Mutating a minibinder against the mRNA interferase MazF

The target was the mRNA interferase MazF from Pseudonocardiaceae.

Target sequence: MSPLRGEIWDTNRPHLTQVLVVSGGMYNALPDVPQVLVVPVVQDDFPGGWSVAVGEGSFAVVDRISPFRKAWLTKQKRRVDTGALTDVNNALFKILATE

Starting minibinder sequence: SAEELLRELRDLAEEVMRIIRADPRSLSPDEAESLHRKLGALETAYALEAPEEPDENGERIHEAVQEAKRQLRRVYRAAARREQ

Computed backbone of the complex, before any changes:
């Protein structure tokens, strides 16, 4: 089953035990692409950073975006709401587009 | 390598704790934030290369890194209050 954008997953990786999928469904569904793009999800974030609240006391750390193997995703936990996902997109846009 | 990144995590966490134990007021808000960000970046780099099963050493270092991050957050808040 391909991961969907906006899903929070548990992982089998140390120090990156929960992630938010930020790549879109067309990319995520490509059968020959073994990865998705993710940002870390943490319970205990640092004030003033590039973190976005994503519900349940969790924060997406958007400046730590990375490729992440689909096989490392172990359990889908939930899907963030549209407002939180818009906030994540805006934070990523600022990181990518501000000179 | 994963082993080099894990050593870098340990070394940075230990250095952070040494700084804070010696004098927590020696860190400005910007310095605390910078150290916290460096730990996070190393965590991501390690996570992308690490084996799937951490050993006792890896678990111990994970706990040390989380403690260092908690202390940096605490020091950040204290430093920000002093600058008000």
């Amino acid at each position: 089953m391909s991961p969907l954008r906006g899903e929070i997953w548990d992982t089998n990786r140390p120090h990156l035990t929960q992630v938010l999928v930020v790549s879109g469904g067309m990319y995520n569904a490509l059968p020959d692409v073994p990865q998705v793009l993710v940002v870390p999800v943490v319970q205990d974030d640092f004030p003033g950073g590039w973190s976005v609240a994503v519900g349940e006391g969790s924060f997406a750390v958007v400046d730590r975006i990375s490729p992440f193997r689909k096989a490392w995703l172990t359990k889908q936990k939930r899907r963030v709401d549209t407002g939180a996902l818009t906030d994540v997109n805006n934070a990523l846009f600022k990181i990518l587009a501000t000179e | 390598s994963a082993e080099e990144l894990l050593r870098e995590l340990r070394d940075l966490a230990e250095e952070v704790m040494r700084i804070i134990r010696a004098d927590p007021r020696s860190l400005s808000p910007d310095e605390a934030e910078s150290l916290h960000r460096k730990l996070g970046a190393l965590e991501t780099a390690y996570a992308l290369e690490a084996p799937e099963e951490p050993d006792e050493n890896g678990e111990r270092i994970h706990e040390a890194v989380q403690e260092a991050k908690r202390q940096l957050r605490r020091v950040y808040r204290a430093a920000a209050r002093r600058e008000q």

Every structure and every binding outcome here came from a computed prediction, and none was measured.

The first mutant carried Leu48Ser, in the binder's second helix, where the leucine had rested against Trp72 of the target. The mutation left predicted binding about where it was, so the starting design remained the reference, the best design so far against which each mutant was compared. The serine only grazed the target's Arg13 and Trp72, while binder Arg37 gained a salt bridge to target Asp63. That gain may have offset the lost packing.

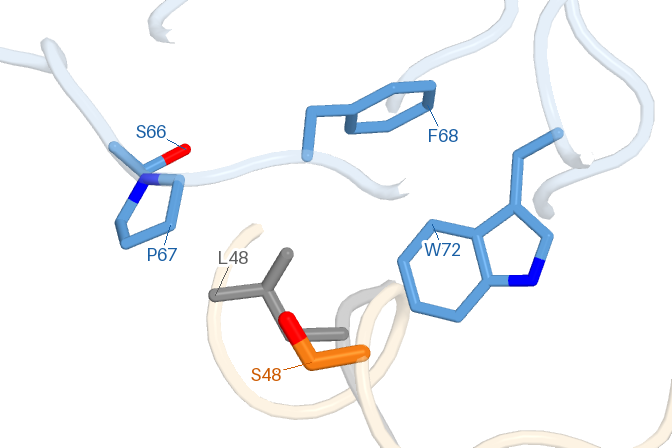
Leu48Ser near target Ser66, Pro67, Phe68 and Trp72, with the old side chain in gray, the new one in orange and the target's residues in blue. The close-ups each come from a single predicted structure, whose polar contacts are dashed; the description keeps to bonds found in a majority of the models.

Arg70Ala removed a long, charged side chain from the binder's third helix, at a position with no lasting contact with the target. With this mutation, the modelled association seemed to hold, and the reference was unchanged. The alanine made no steady contact either, as might be expected of a position that contributed little to the interface.

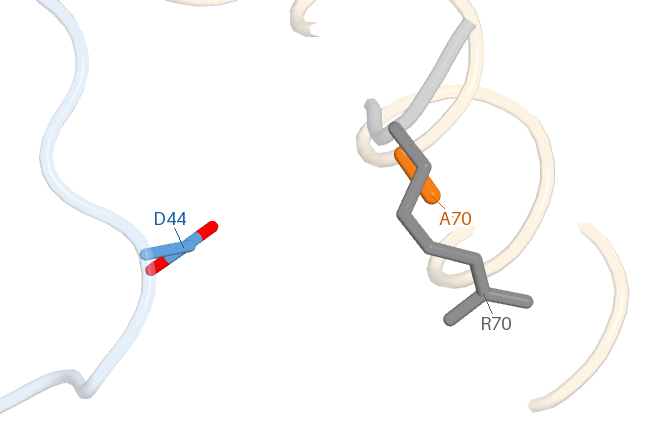
Arg70Ala, shown with Asp44 of the target.

Leu48Val exchanged the binder leucine that touched target Trp72 for a shorter, branched hydrophobic residue. This variant was predicted to bind worse and was dropped. The valine still lay against Trp72, so the contacts did not explain the loss. Valine branches close to the backbone and generally suits a helix less well than leucine, which may have played a part.

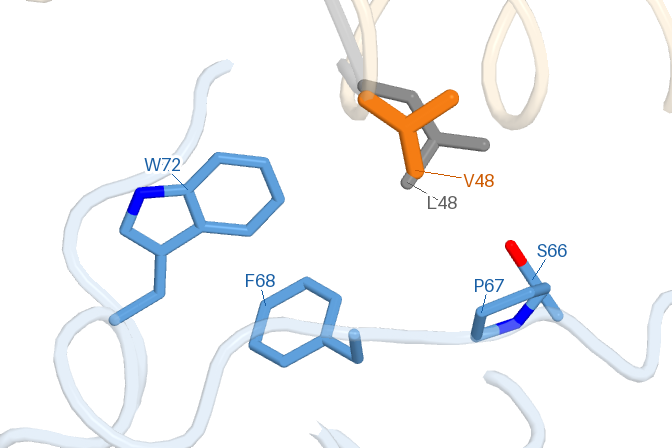
Leu48Val beside target Ser66, Pro67, Phe68 and Trp72.

Ala50Leu enlarged a residue in the loop after the binder's second helix. The alanine had hydrogen bonded through its backbone to target Arg13 and nestled against target Pro14. The computed verdict was greatly reduced binding. The mutant could not be placed reliably on the target, so there were no new contacts to interpret. One possibility was that the loop lay too close to the target to accommodate a leucine.

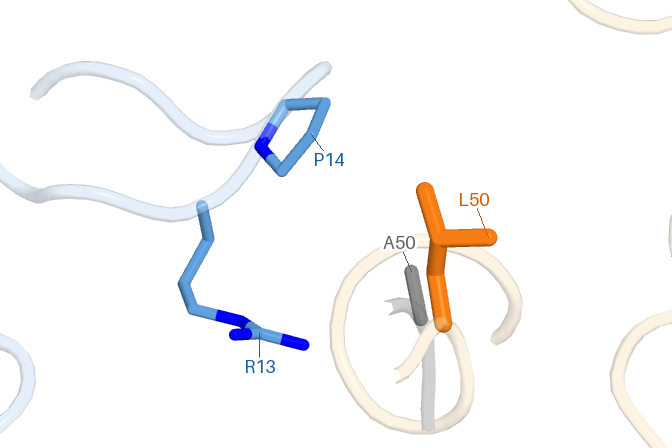
Ala50Leu with Arg13 and Pro14 of the target.

Glu33Leu put a hydrophobic side chain in the binder's second helix, where the glutamate had leaned on target Phe46. After this mutation, the predicted affinity was lower. The leucine touched both Phe46 and Gly48 of the target, so the contacts offered no clear cause. The site may have been exposed enough to prefer a residue with a polar group, despite its aromatic neighbor.

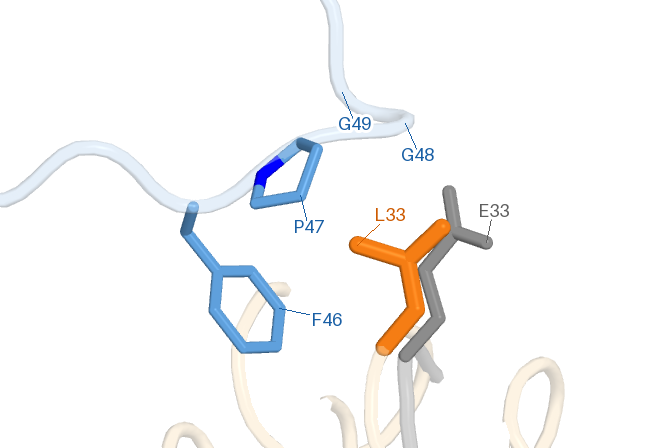
Glu33Leu alongside target Phe46, Pro47, Gly48 and Gly49.

Leu48Gln replaced the binder leucine next to target Trp72 with a side chain ending in an amide. The mutant was predicted to bind more tightly than the reference and took its place, so Gln48 was carried forward. The glutamine kept the contact with Trp72 and added a hydrogen bond to the backbone of target Pro67. It probably combined enough length to pack with a polar tip that could bond, a pairing that neither serine nor valine had offered.

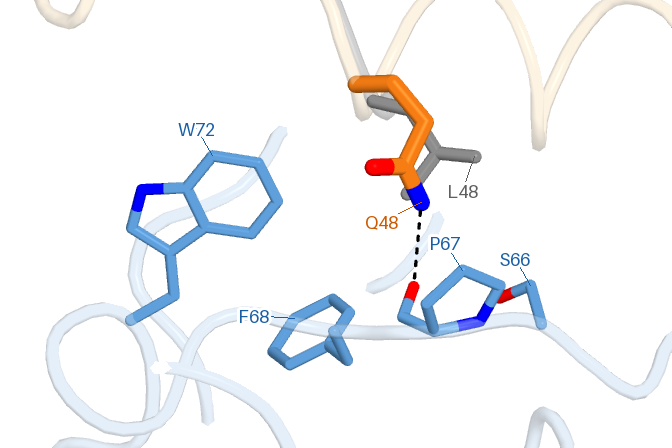
Leu48Gln beside target Ser66, Pro67, Phe68 and Trp72.

Glu33Tyr introduced an aromatic ring at the binder glutamate that, in the new reference, touched target Phe46 and Gly48. It made little difference to predicted binding and was not kept. The tyrosine lay against the target's Phe46 and Gly49 and hydrogen bonded to its Asp63. The polar hydroxyl may explain why tyrosine was tolerated where leucine had not been, although the new bond brought no net benefit.

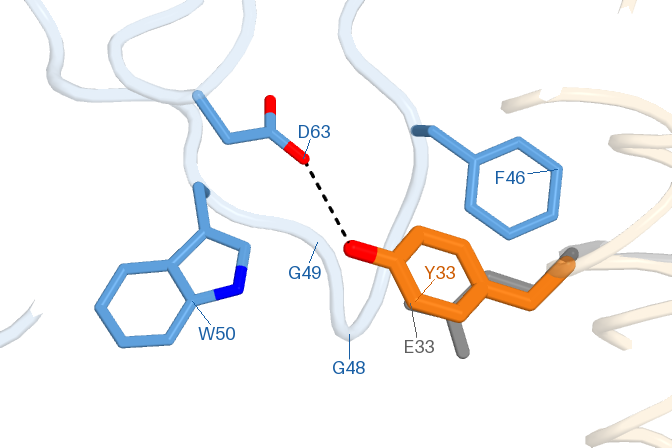
Glu33Tyr among target Phe46, Gly48, Gly49, Trp50 and Asp63.

Glu43Asp shortened an acidic side chain in the binder's second helix. The glutamate had packed against target His15, hydrogen bonded to it and formed a salt bridge with target Arg64. With this mutation, the modelled association seemed to deteriorate. The aspartate preserved the interactions with His15 but lost the salt bridge. Because the charge was unchanged, the likely problem was reach.

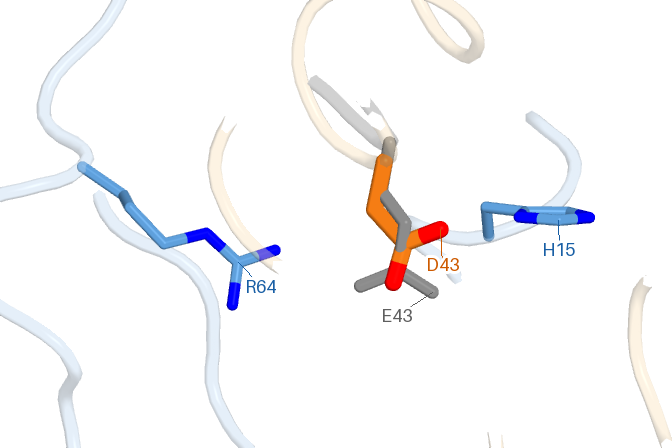
Glu43Asp with His15 and Arg64 of the target.

Glu49Pro changed the end of the binder's second helix, where the glutamate had only brushed target Arg13. The variant was predicted to bind far worse and was discarded. The proline's own contact was just as slight, but binder Glu43 lost its salt bridge to target Arg64, and binder Tyr46 and Val65 came away from target Pro14 and His15, respectively. New hydrogen bonds from binder Gln48 to target Arg13 and from binder His62 to target His15 did not compensate. Proline restricts the backbone and lacks the amide hydrogen that a helix uses, so it probably distorted a segment that positioned other residues.

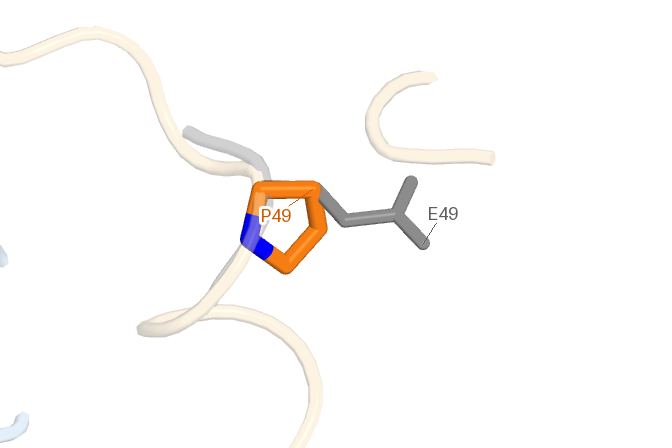
Glu49Pro, with no target residue near enough to be drawn.

Thr44Asn altered a residue in the binder's second helix that had hydrogen bonded to target Arg64. The computed verdict was improved binding, and the mutant, carrying both Asn44 and Gln48, became the reference. The asparagine kept a hydrogen bond to Arg64, bonded to that residue's backbone as well and packed against it. An amide has separate donor and acceptor groups, which likely let it engage the arginine more fully than the threonine hydroxyl could.

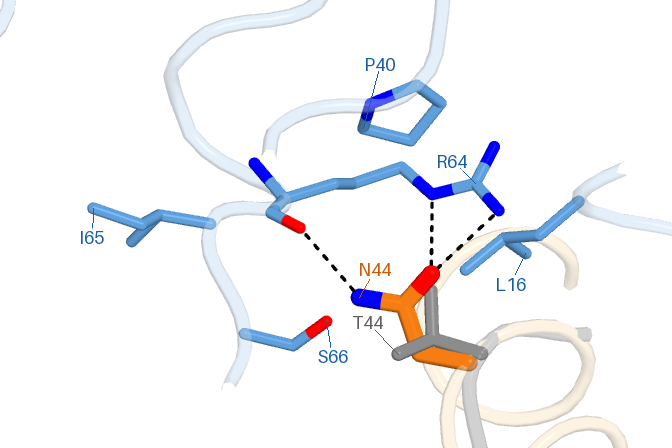
Thr44Asn near target Leu16, Pro40, Arg64, Ile65 and Ser66.

Glu43Lys reversed the charge of the binder residue that linked target His15 and Arg64. After this mutation, the predicted affinity was much lower. The lysine still touched His15, but the hydrogen bond and salt bridge were gone. Binder Asn44 also lost a hydrogen bond to Arg64, and binder Tyr46 and Gln48 lost packing contacts. Gains elsewhere, including a bond from binder Gln48 to target Ser66, did not make up for this. Repulsion between the lysine and the target's arginine plausibly shifted the interface.

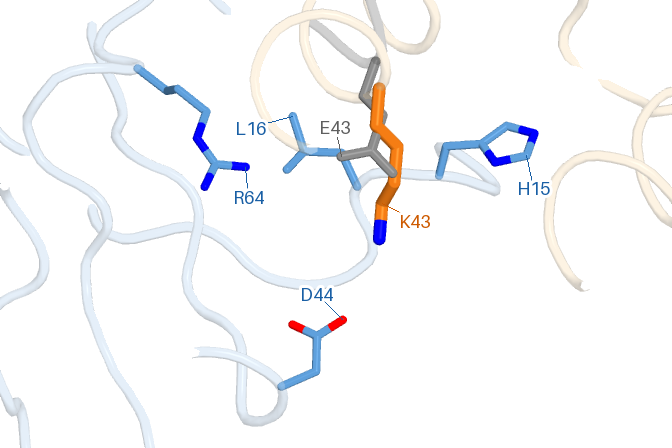
Glu43Lys with target His15, Leu16, Asp44 and Arg64.

Ala50Gly removed the methyl group from the binder loop residue that touched target Pro14 and bonded through its backbone to target Arg13. The mutant was predicted to be a tighter binder and became the reference, adding Gly50 to Asn44 and Gln48. The glycine kept the backbone bond and gave up the Pro14 contact, while binder Glu52 gained packing and a hydrogen bond with target Asn12. A smaller, more flexible residue may have let the loop settle more favorably, which would also fit the poor result with leucine.

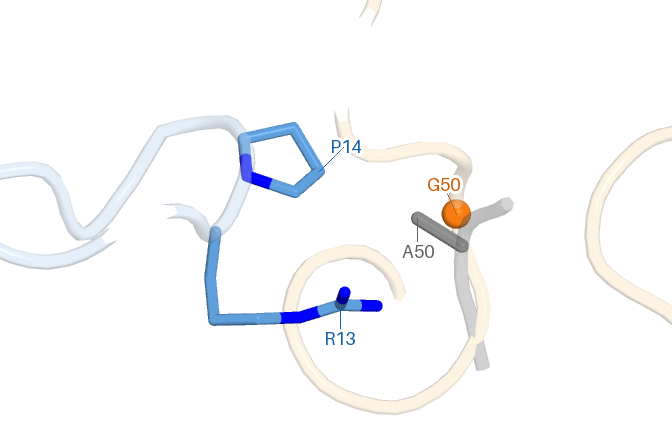
Ala50Gly with Arg13 and Pro14 of the target.

Glu43Ala took away the binder carboxylate that bonded to target His15 and paired with target Arg64. It worsened predicted binding sharply. The alanine retained only packing against His15, and binder Gly40 and Asn44 lost their hydrogen bonds to Arg64. Binder Arg37 gained a backbone bond to that arginine, but also brought its own positive charge close to it. Taken with the aspartate and lysine results, this suggested that glutamate had both the charge and the length to hold Arg64 in place.

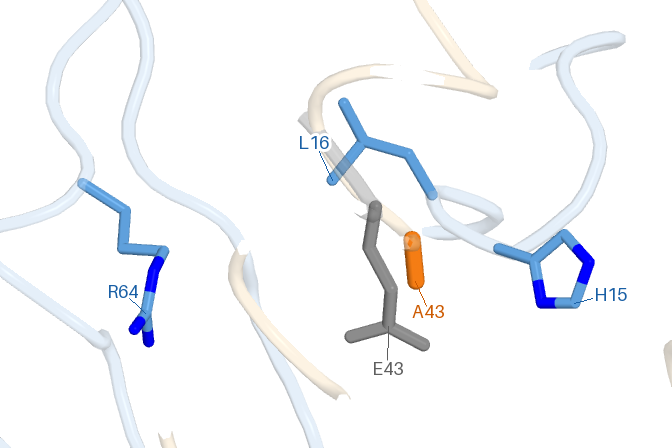
Glu43Ala with target His15, Leu16 and Arg64.

Ala47Gly removed a methyl group from the binder's second helix. The alanine had sat against target Leu16 and made a backbone hydrogen bond to target Arg13. With this mutation, the modelled association seemed to deteriorate severely. The backbone bond survived, but the Leu16 contact vanished, and binder Gly40, Glu43 and Asn44 each lost an interaction with target Arg64, despite some new bonds elsewhere. The methyl group probably helped seat the helix, and glycine may also have loosened the helix itself. The same exchange thus had opposite effects at positions 47 and 50.

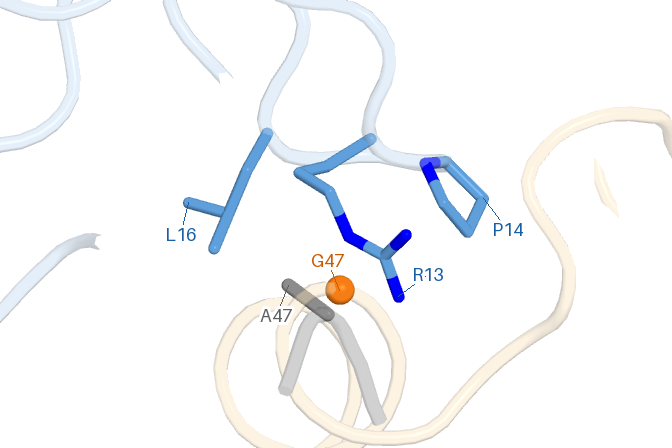
Ala47Gly near target Arg13, Pro14 and Leu16.

Tyr46Gln replaced an aromatic residue in the binder's second helix that had lain against target Pro14 and His15. This variant was predicted to bind far worse and was set aside. The glutamine touched His15 but not Pro14, and binder Glu43 lost its hydrogen bond to His15 and its salt bridge to target Arg64. Binder Pro54 came into contact with Pro14, among other rearrangements, without rescuing the result. A slender, flexible side chain apparently could not stand in for the broad ring.

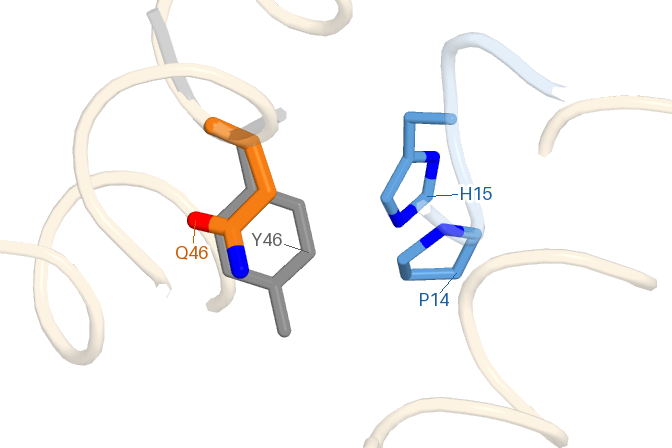
Tyr46Gln with Pro14 and His15 of the target.

Tyr46Leu put an aliphatic side chain in place of the same binder ring beside target Pro14 and His15. The computed verdict was greatly reduced binding. The leucine also reached only His15. Binder His62 gained a hydrogen bond to that histidine, but binder Val65 lost contact with it, and binder Arg73 lost its salt bridge to target Asp44. Since polar and hydrophobic replacements both fared badly, the size and flat shape of tyrosine were probably what mattered.

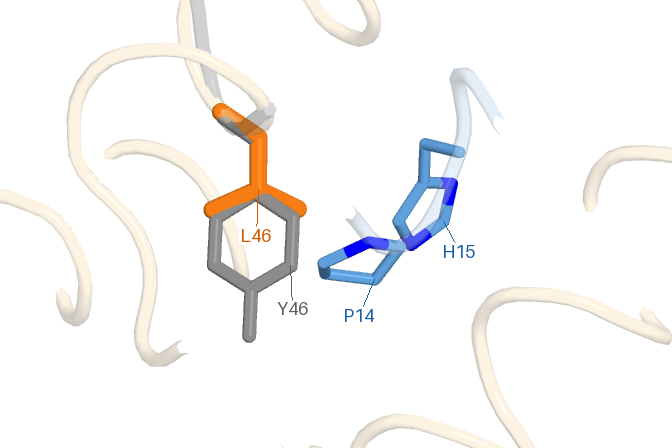
Tyr46Leu with Pro14 and His15 of the target.

Gly40Ser added a small polar side chain to the binder's second helix, where the glycine backbone had hydrogen bonded to target Arg64. After this mutation, the expected affinity was much lower. The serine made only glancing contact with Arg64, and binder Glu43 and Asn44 lost their salt bridge and hydrogen bonds to it. The added side chain likely took up space that the arginine needed to approach the helix.

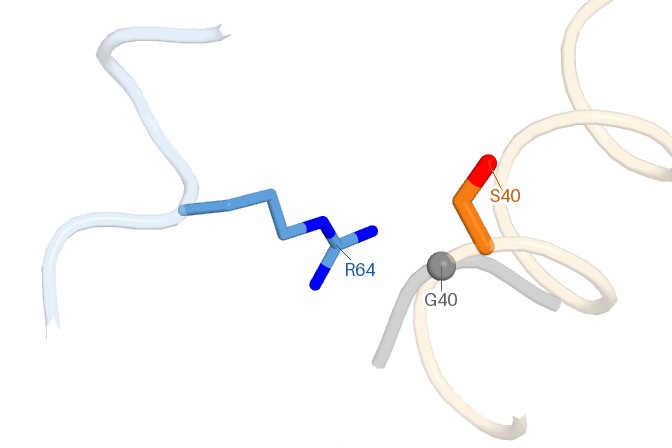
Gly40Ser beside Arg64 of the target.

Ala47Glu placed a longer, charged side chain at the binder position that touched target Leu16 and bonded through its backbone to target Arg13. The mutant was predicted to bind far more loosely than the reference. No dependable arrangement of the complex emerged, so contacts could not explain the result. A carboxylate would plausibly be too bulky and too polar for a snug site beside a leucine. Together with the glycine result, this pointed to a space suited to a methyl group.

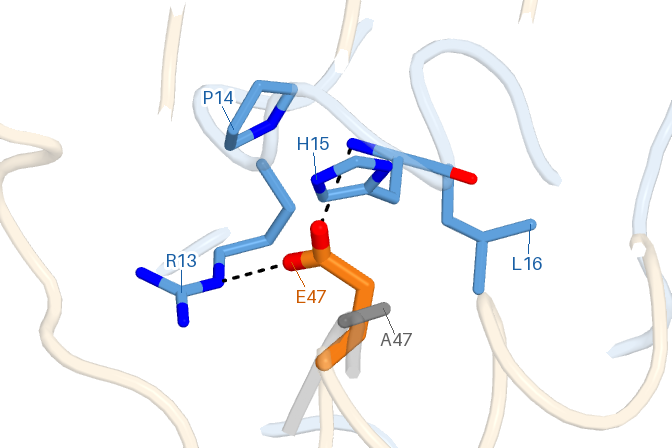
Ala47Glu near target Arg13, Pro14, His15 and Leu16.

Gly40Ala added just a methyl group to the binder glycine whose backbone bonded to target Arg64. It weakened predicted binding greatly, and the reference stood. The alanine had no lasting contact with the target, and binder Glu43 and Asn44 again lost their salt bridge and hydrogen bonds to Arg64. Alanine usually stabilizes a helix relative to glycine, but its matching result with serine suggested that even a small side chain obstructed the arginine here.

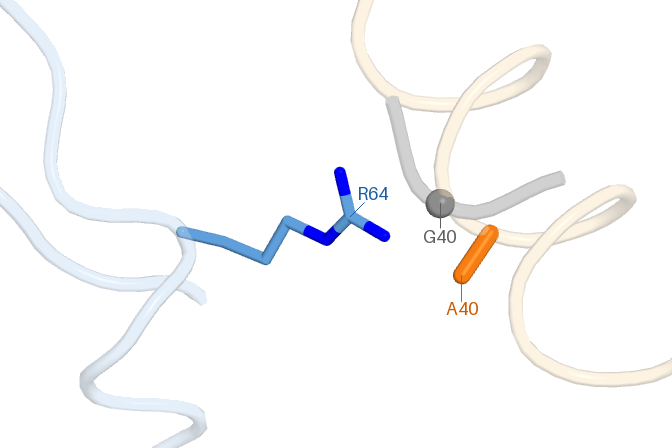
Gly40Ala beside Arg64 of the target.

The best design overall combined Thr44Asn, Leu48Gln and Ala50Gly, and it was predicted to bind far better than the starting design, with a confidently modelled interface.

Final minibinder sequence: SAEELLRELRDLAEEVMRIIRADPRSLSPDEAESLHRKLGALENAYAQEGPEEPDENGERIHEAVQEAKRQLRRVYRAAARREQ

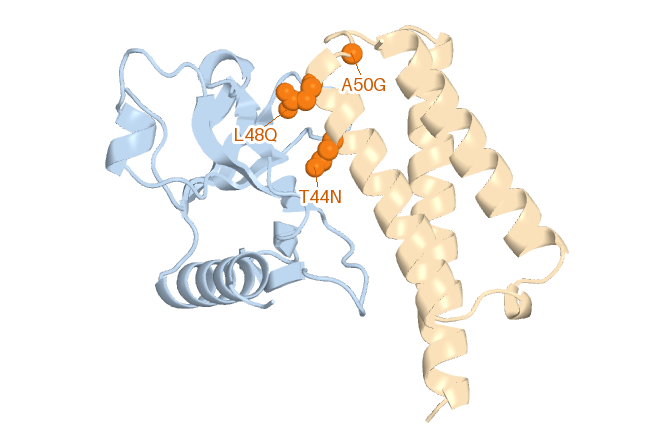
The whole final complex, with the target in pale blue, the binder in pale orange and the side chains that differ from the start as orange spheres.

The predictions favored a binder whose second helix engaged both the target's Arg64 and its loop from Asn12 to Leu16. Around Arg64, they favored glycine at binder position 40 to leave room, glutamate at 43 to reach the arginine while bonding to target His15, and asparagine at 44 to bond with the arginine's side chain and backbone. These interactions were often lost together, which suggested that they worked as a unit. Along the target loop, the preferred binder residues were tyrosine at 46 to span Pro14 and His15, alanine at 47 to fit against Leu16, and glycine at 50 beside Arg13. At binder position 48, glutamine suited the target by touching Trp72 while bonding to the backbone of Pro67.

Binder His36, Arg73 and Tyr76 covered the target's Phe46 region, and binder His62 and Val65 lay against target His15, but none was mutated, so their preferences remained untested. Binder position 70 tolerated alanine, and position 33 accepted tyrosine but not leucine. The predictions argued against adding a side chain at 40, shortening, neutralizing or reversing the acid at 43, removing the ring at 46, shrinking or charging 47, and placing valine at 48, proline at 49 or a bulky residue at 50. Overall, they favored small residues where the two proteins seemed to come closest, and amide side chains where the target's backbone offered a hydrogen bond.